# Tuning an antibody against a Sulfuricurvum response regulator

Our starting design is an antibody Fv modelled against a response regulator from Sulfuricurvum sp., possibly just one domain of it. Every structure and outcome here is a computed prediction, unverified by measurement.

Target: MTKLILIVDDEQINREMIGSVLENAGYNVFKTGDARTAISTAMVYKEKICVILMDLVMPDNDGFLAITTIKSHRLTKLIPIMALTGSNDKKSVIKAMNAGADDYLTKPFDPDELISRVHVLCKISDFVKRWDVIAK

Starting design: VH: QVQLQQSGAELVKPGASVKLSCKASGYTFTSKYMYWVKQRPGQGLEWIGEINPENGNTNFNEKFKSKATLTVDKSSSTAYMQLSSLTSEDSAVYYCTRGDTLEYWGQGTLVTVSA VL: DIQMTQSPASLSVSVGETVTITCRASENVYKSFAWYQQKQGKSPQLLVYAASLLADGVPSRFSGSGSGTQYSLKINSLQSEDFGSYYCQHSFSTPWTFGGGTKLEIK

Backbone model:
């Protein structure tokens, strides 16, 4: 089953680069440039998305708000979110983790590191969703 | 392999009620929303509503809110739709379907309301 | 409610031809958009979701495109198993709505 990754980054060059890396690694990708579309897409495809890559360097703190919003809904809160941040931005990392991000990656990043982290998060996503249902 | 097995065809009189069933197998029943869709000949497809099988919460197309009632039985992994106050406009094939992208469909249940 | 205007309503084509079916939403659906195929007497089957992503097992001769209010399904090199009805659908908000359908018939 081909896994879907939601990429949220307001810069087209970044979206296309990240998308190409993940597509070459065997993932389907939904690319969006803003937090509002990211939130609505997560709600629409809450069962199909295995990981969200959330750029924190979007206007008006929209990345943080999107993380909080997605993590507040019972069915979308189980979707792992990896925050993408600038180098040496420890305040943004802490804020993202407090908002509910599950992992982070600093830019610029190694494509192999991106793929490895996404792969792990997708495995965790599948496991957590199955066990949460069973435990209820 | 995911399967949605629907109950058999119904022939009913106007004003009656009918309860349709959809038995799910091949996945964790409570992990996915269940949806119901109506198809009349020549009329295309209409989304009726959805149910969260974990807690029973529903959301309806306003057109069907007073017509349809959605329930689940977790122990049997079965979703139900009751249609009330039947008229000829309710004669249709009714599908249960599952997933964000409606990737799995039951075989459909034909309901015929005969005057 | 978001209305979906699908065209054409029917189309008669030969095997090997290329077909384009279009759908217009009455307002932006932000690529929360799907295409379904339904063969006579069968349940609908998902072809495309998220405007352009093929469902698993769907042949690459199918492709979806579009954004905003305008969406298309293209079938290259039509095959005999492709005849049937096609429906567009948005899932952006409730109620989800479907287009009126396109019946694809052999010429």
């Amino acid at each position: 089953m081909t896994k879907l990754i939601l990429i949220v980054d307001d810069e087209q060059i970044n979206r296309e680069m990240i998308g190409s890396v993940l597509e070459n690694a065997g993932y389907n990708v939904f690319k969006t440039g803003d937090a509002r579309t990211a939130i609505s897409t997560a709600m629409v495809y809450k069962e199909k998305i295995c990981v969200i890559l959330m750029d924190l360097v979007m206007p008006d703190n929209d990345g943080f708000l999107a993380i909080t919003t997605i993590k507040s809904h019972r069915l979308t809160k189980l979707i792992p979110i990896m925050a993408l941040t600038g180098s040496n931005d420890k305040k943004s990392v802490i804020k993202a983790m407090n908002a509910g991000a599950d992992d982070y990656l600093t830019k610029p990043f190694d494509p192999d590191e991106l793929i490895s982290r996404v792969h792990v998060l997708c495995k965790i996503s599948d496991f957590v969703k199955r066990w949460d249902v069973i435990a209820k | 392999q995911v399967q949605l097995q629907q109950s058999g065809a119904e022939l009913v009189k106007p004003g009656a009620s009918v309860k349709l069933s959809c038995k799910a197998s091949g996945y964790t029943f409570t992990s996915k929303y269940m949806y119901w869709v109506k198809q009349r000949p020549g009329q295309g497809l209409e989304w009726i509503g959805e149910i969260n099988p974990e807690n029973g919460n529903t959301n309806f197309n306003e057109k069907f809110k007073s017509k349809a009632t959605l329930t689940v039985d977790k122990s049997s992994s079965t979703a139900y739709m009751q249609l009330s106050s039947l008229t000829s406009e309710d004669s249709a094939v009714y599908y249960c379907t599952r997933g964000d992208t409606l990737e799995y469909w039951g075989q459909g249940t034909l309901v015929t309301v005969s005057a | 409610d978001i209305q979906m205007t699908q065209s054409p309503a029917s189309l008669s084509v030969s095997v090997g031809e290329t077909v384009t079916i279009t759908c217009r939403a009455s307002e932006n659906v932000y690529k929360s958009f799907a295409w379904y195929q339904q063969k006579q007497g069968k349940s609908p089957q998902l072809l495309v979701y998220a405007a352009s992503l093929l469902a698993d097992g769907v042949p690459s001769r199918f492709s979806g495109s579009g954004s905003g209010t305008q969406y298309s399904l293209k079938i290259n090199s039509l095959q005999s198993e492709d005849f049937g009805s096609y429906y567009c659908q948005h899932s952006f908000s409730t109620p989800w709505t479907f287009g009126g359908g396109t019946k694809l018939e052999i010429k």

Antibody residues carry H: or L: for the heavy or light chain and are numbered sequentially along each. Unprefixed residues belong to the target.

The Fv sits over the helical stretch from V44 to K48 and the strand residues N28 and F30. The heavy chain also reaches R74, L75, V133 and K136, and the light chain touches M1. Each design is compared with the parent sequence, the best one so far.

## L:A50V

L:A50, in CDR-L2, rests against F30 and Y45, and its backbone hydrogen-bonds to Y45. What is valine likely to do to binding?

Likely diminish it greatly. No reliable pose emerges, perhaps because a branched side chain cannot fit so close to those rings.

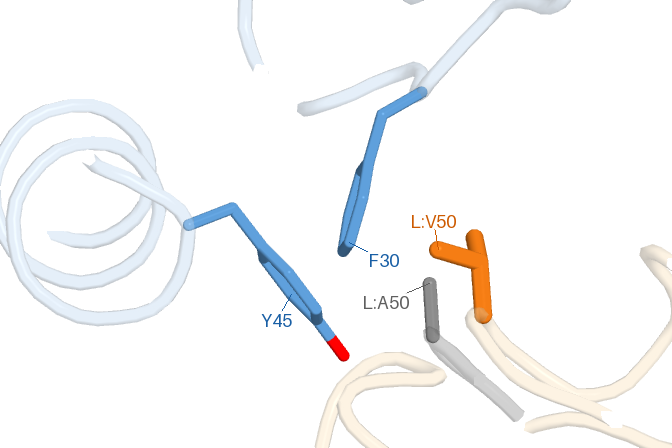
L:A50V beside F30 and Y45, with the old side chain gray, the new one orange and target residues blue. These views use one predicted model apiece and draw its polar contacts as dashes; the text goes by what most predictions agree on, which may be fewer bonds.

## H:T101K

H:T101, in CDR-H3, lies against Y45 and K48. In short, what is the expected effect of lysine?

Much weaker binding is expected. The model cannot place the antibody confidently. A long, positive side chain may both crowd the site and repel K48.

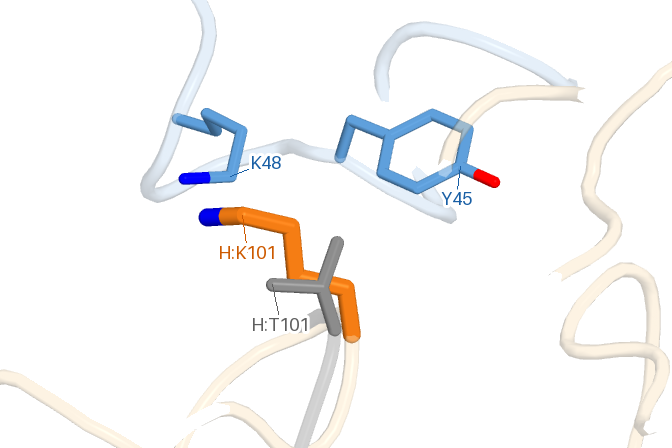
H:T101K near Y45 and K48, with the variant laid onto the parent's pose.

## H:Y33K and L:S32A

H:Y33, in CDR-H1, contacts K46 and L75, while L:S32, in CDR-L1, meets V44. True or false: these mutations together change binding very little.

True, in the prediction, so the parent stays. H:K33 only grazes L75, and L:A32 still meets V44. Neither the ring nor the serine hydroxyl seems essential, though opposing effects could cancel.

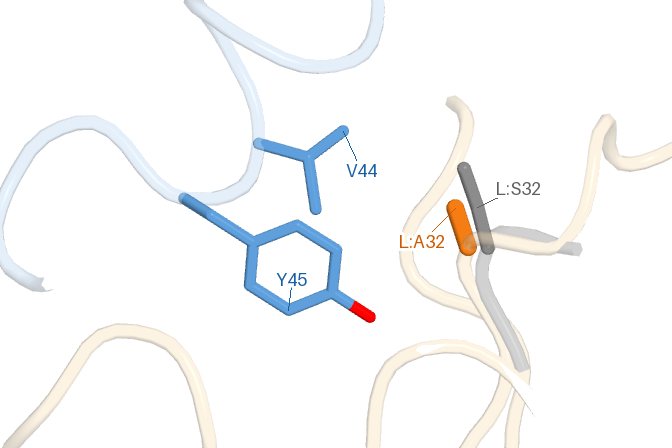
L:S32A beside V44 and Y45.

## H:N52Y

H:N52, in CDR-H2, just brushes R74. What's the verdict on tyrosine?

Favorable: predicted binding is stronger, and this becomes the parent sequence. H:Y52 settles against L75, plausibly supplying nonpolar surface that asparagine lacks. Elsewhere, H:R98 gains a salt bridge to E47, while L:Y49 loses touch with Y45.

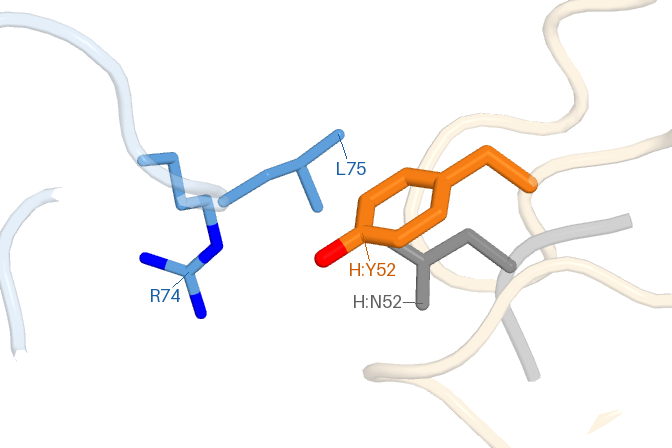
H:N52Y beside R74 and L75.

## H:Y33W

H:Y33 leans on K46 and L75. Does tryptophan help or hurt?

It is predicted to hurt badly, leaving no convincing pose. Since lysine was tolerated in the earlier pair, the trouble may be the width of tryptophan's fused rings.

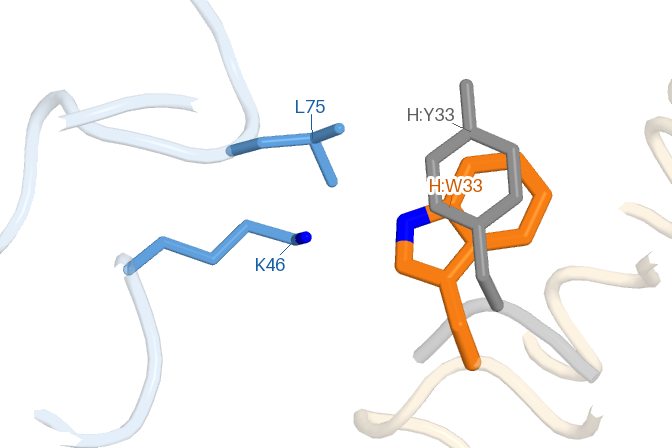
H:Y33W beside K46 and L75.

## H:K32N

H:K32, in CDR-H1, lies against E47. How would asparagine change engagement with the target?

Modelled engagement is about the same, and the parent is kept. H:N32 hardly reaches E47, suggesting that this contact adds little, perhaps because H:R98 already pairs with the glutamate.

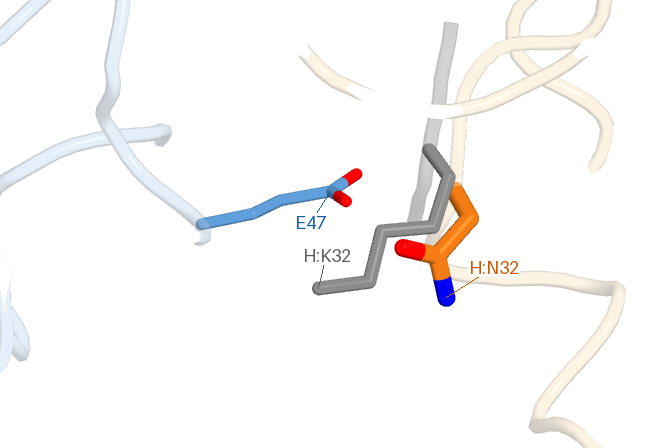
H:K32N beside E47.

## H:T28A and H:Y52S

H:T28, in CDR-H1, touches V133, and H:Y52 rests on L75. What are alanine and serine likely to do to binding?

Likely diminish it. H:A28 still touches V133, but H:S52 has no stable partner. Losing the ring is the likelier cause, given its earlier benefit, though the pair leaves that unproven.

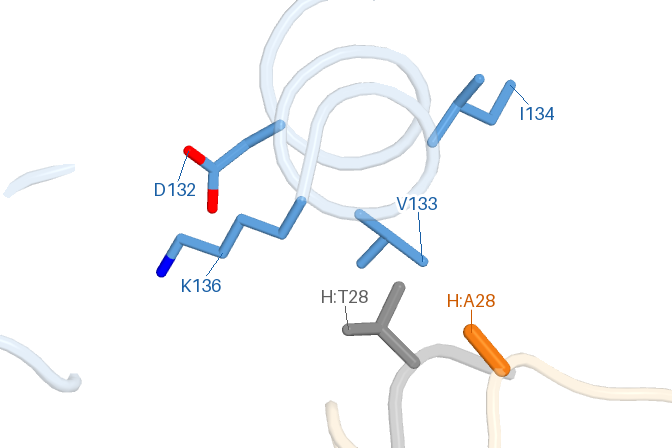
H:T28A near D132, V133, I134 and K136.

## H:D100Y

H:D100, in CDR-H3, nestles along V44 to E47, close to the like charge of E47. It hydrogen-bonds to the backbone of K46, E47 and K48 and forms a salt bridge with K46. What effect should we expect from tyrosine?

Expect weaker binding. The antibody adopts another pose, with H:Y100 against A35, R36, I39, D62 and L65 and its backbone hydrogen-bonded to D62. A neutral ring probably cannot replace a carboxylate that gathers backbone NH groups at a helix end.

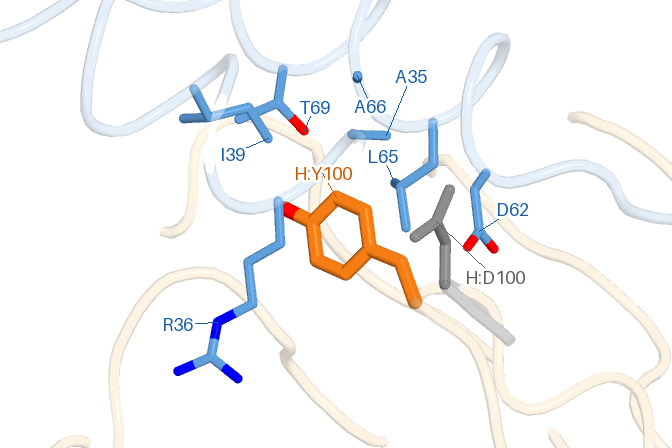
H:D100Y near A35, R36, I39, D62 and L65, with the old binder laid onto the new pose.

## H:G99D

H:G99, in CDR-H3, makes only glancing contact with E47. True or false: aspartate makes little difference to binding.

False; predicted binding deteriorates. H:D99 puts negative charge beside E47, and the H:R98 salt bridge disappears, as do the H:K32 contact with E47 and the H:Y52 contact with L75. Repulsion likely shifts the loops. New backbone hydrogen bonds from H:Y33 and H:D100 to E47, and H:E103 touching M1, do not compensate.

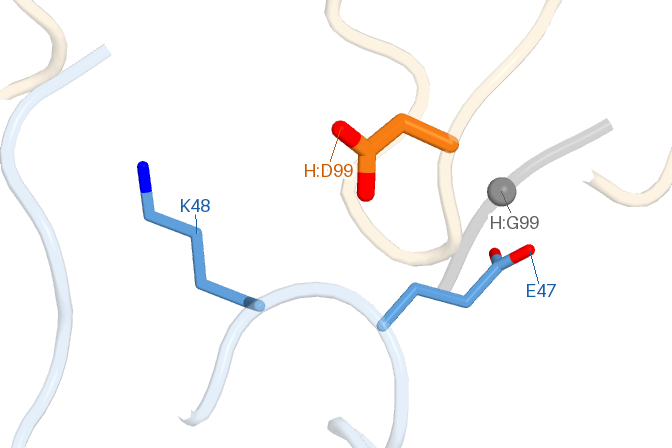
H:G99D beside E47 and K48.

## H:T101S and L:K31R

H:T101 sits against Y45 and K48, and L:K31, in CDR-L1, against F30. What's the verdict on serine and arginine together?

Favorable: computed binding is stronger, and both mutations enter the parent sequence. H:S101 hydrogen-bonds to K48. L:R31 keeps the F30 contact and hydrogen-bonds to the backbone of the target's K31, while L:Y49 regains Y45. The added hydrogen bonds may explain the gain, but neither mutation can be credited alone.

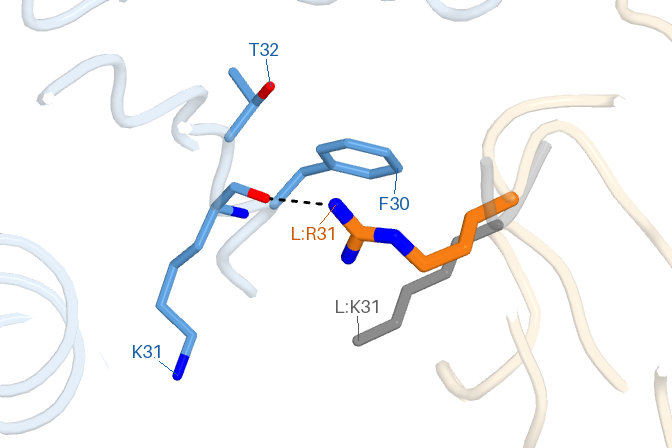
L:K31R beside the target's F30, K31 and T32.

## L:L53F

L:L53, in CDR-L2, rests on N28. Does phenylalanine help or hurt?

It hurts severely in the model, which finds no dependable pose. A rigid ring may be too bulky against this strand.

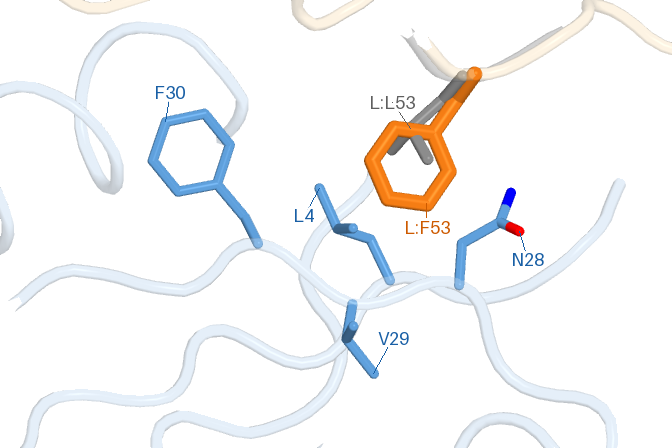
L:L53F near L4, N28, V29 and F30, with the variant laid onto the parent's pose.

## L:D56S

L:D56, in CDR-L2, touches M1 and now hydrogen-bonds to T2, including its backbone. How would serine change engagement?

Predicted engagement weakens sharply, and the placement becomes uncertain. Serine, shorter and uncharged, probably cannot reproduce the carboxylate's hold on the target's N-terminus.

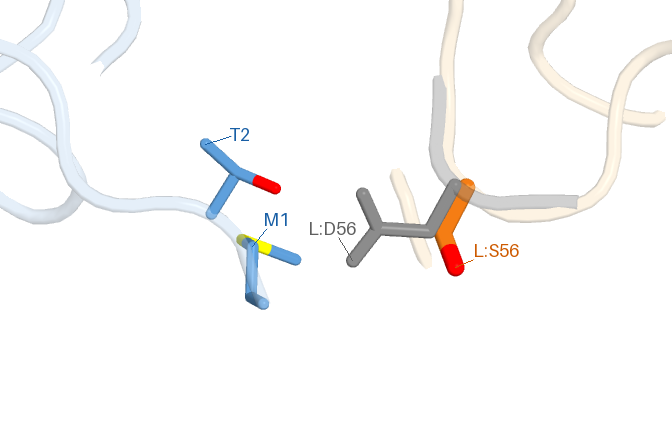
L:D56S beside M1 and T2, with the variant laid onto the parent's pose.

## L:R31D

L:R31 lies on F30 and hydrogen-bonds to the backbone of the target's K31. What is aspartate likely to do to binding?

Likely diminish it drastically, with no credible pose left. Aspartate presumably lacks both the reach to cover F30, which lysine and arginine share, and arginine's hydrogen-bond donors.

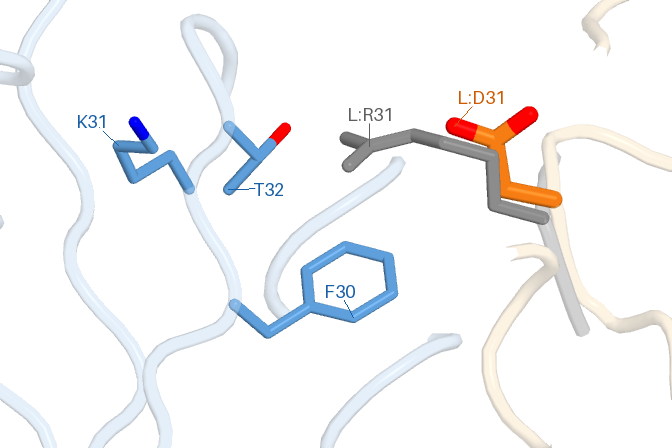
L:R31D near the target's F30, K31 and T32, with the variant laid onto the parent's pose.

## H:D100S and L:R31K

H:D100 bonds to the backbone from K46 to K48 and pairs with K46's charge, while L:R31 engages F30 and the target's K31. Briefly, what is the expected effect of serine and lysine?

Binding is expected to weaken. The antibody moves, leaving H:S100 hydrogen-bonded to D62 and L:K31 against T68. Earlier designs held the original pose with L:K31, so losing the aspartate is the likelier cause.

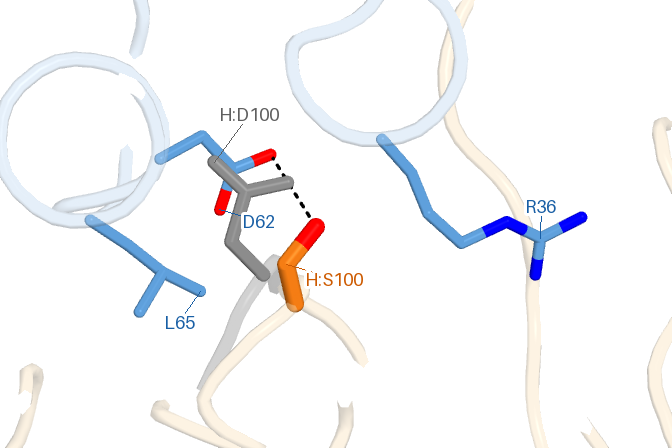
H:D100S near R36, D62 and L65, with the old binder laid onto the new pose.

## H:D100Y on the current parent

H:D100 holds the same stretch, now alongside H:S101. True or false: in this setting, tyrosine changes binding very little.

False; modelled binding deteriorates greatly. The pose changes again, putting H:Y100 against R36, I39, D62 and L65, with its backbone bonded to D62. The parent's added hydrogen bonds apparently cannot stand in for the aspartate.

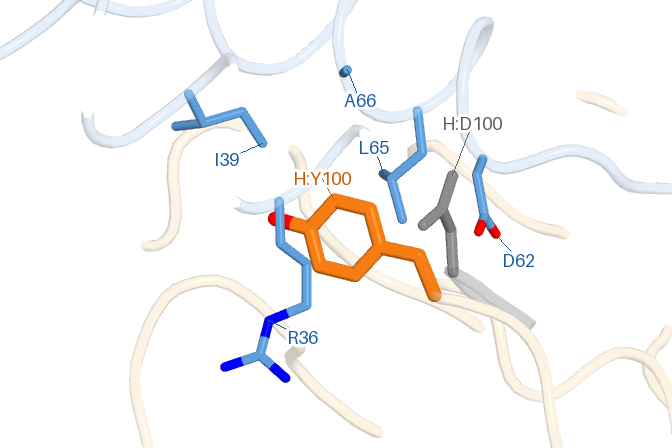
H:D100Y near R36, I39, D62, L65 and A66, with the old binder laid onto the new pose.

## H:D100E

H:D100 offers its carboxylate to K46 and the neighboring backbone. What's the verdict on glutamate, which has the same charge and an extra methylene?

Strongly unfavorable: predicted binding is far weaker, and no pose is trustworthy. Charge alone seems insufficient, since the longer side chain may overshoot the backbone groups that aspartate meets.

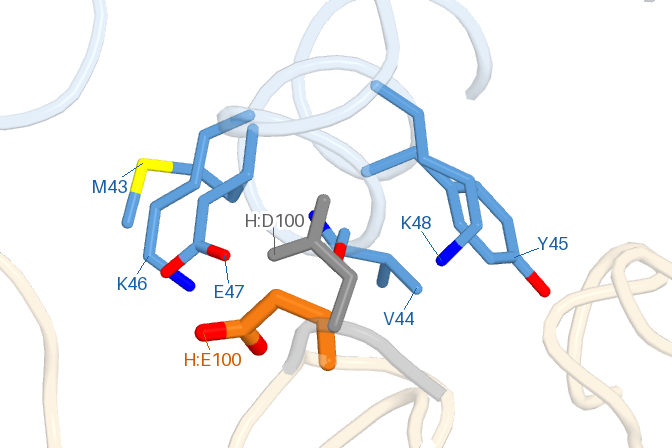
H:D100E near M43 through K48, with the variant laid onto the parent's pose.

## What this target wants

The best design carries H:N52Y, H:T101S and L:K31R. Its interface is modelled with confidence, and its predicted binding is far better than the starting design's.

Final design: VH: QVQLQQSGAELVKPGASVKLSCKASGYTFTSKYMYWVKQRPGQGLEWIGEIYPENGNTNFNEKFKSKATLTVDKSSSTAYMQLSSLTSEDSAVYYCTRGDSLEYWGQGTLVTVSA VL: DIQMTQSPASLSVSVGETVTITCRASENVYRSFAWYQQKQGKSPQLLVYAASLLADGVPSRFSGSGSGTQYSLKINSLQSEDFGSYYCQHSFSTPWTFGGGTKLEIK

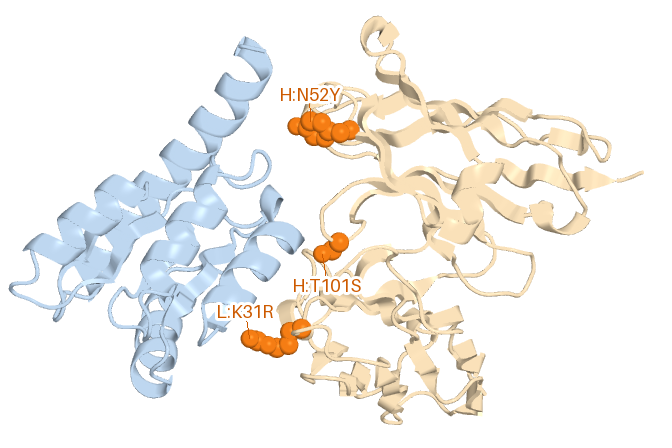
The final complex, with the target pale blue, the binder pale orange and side chains that differ from the start as orange spheres.

The predictions favor aspartate at H:100 as the anchor on K46 to K48, and another at L:56 for M1 and T2. Around the anchor, they favor a small hydroxyl side chain at H:101, with H:R98 pairing with E47 and H:E103 with K48. F30 and Y45 suit a tiny residue at L:50, and F30 a long hydrogen-bond donor at L:31. Tyrosine is preferred at H:52, where it borders R74 and L75 and, in the final model, rests on R74.

H:32 and L:32 appear more forgiving. The predictions argue against extra bulk at L:50, L:53 and H:33, lysine at H:101, aspartate at H:99 or L:31, and replacing either anchoring aspartate, even with glutamate at H:100.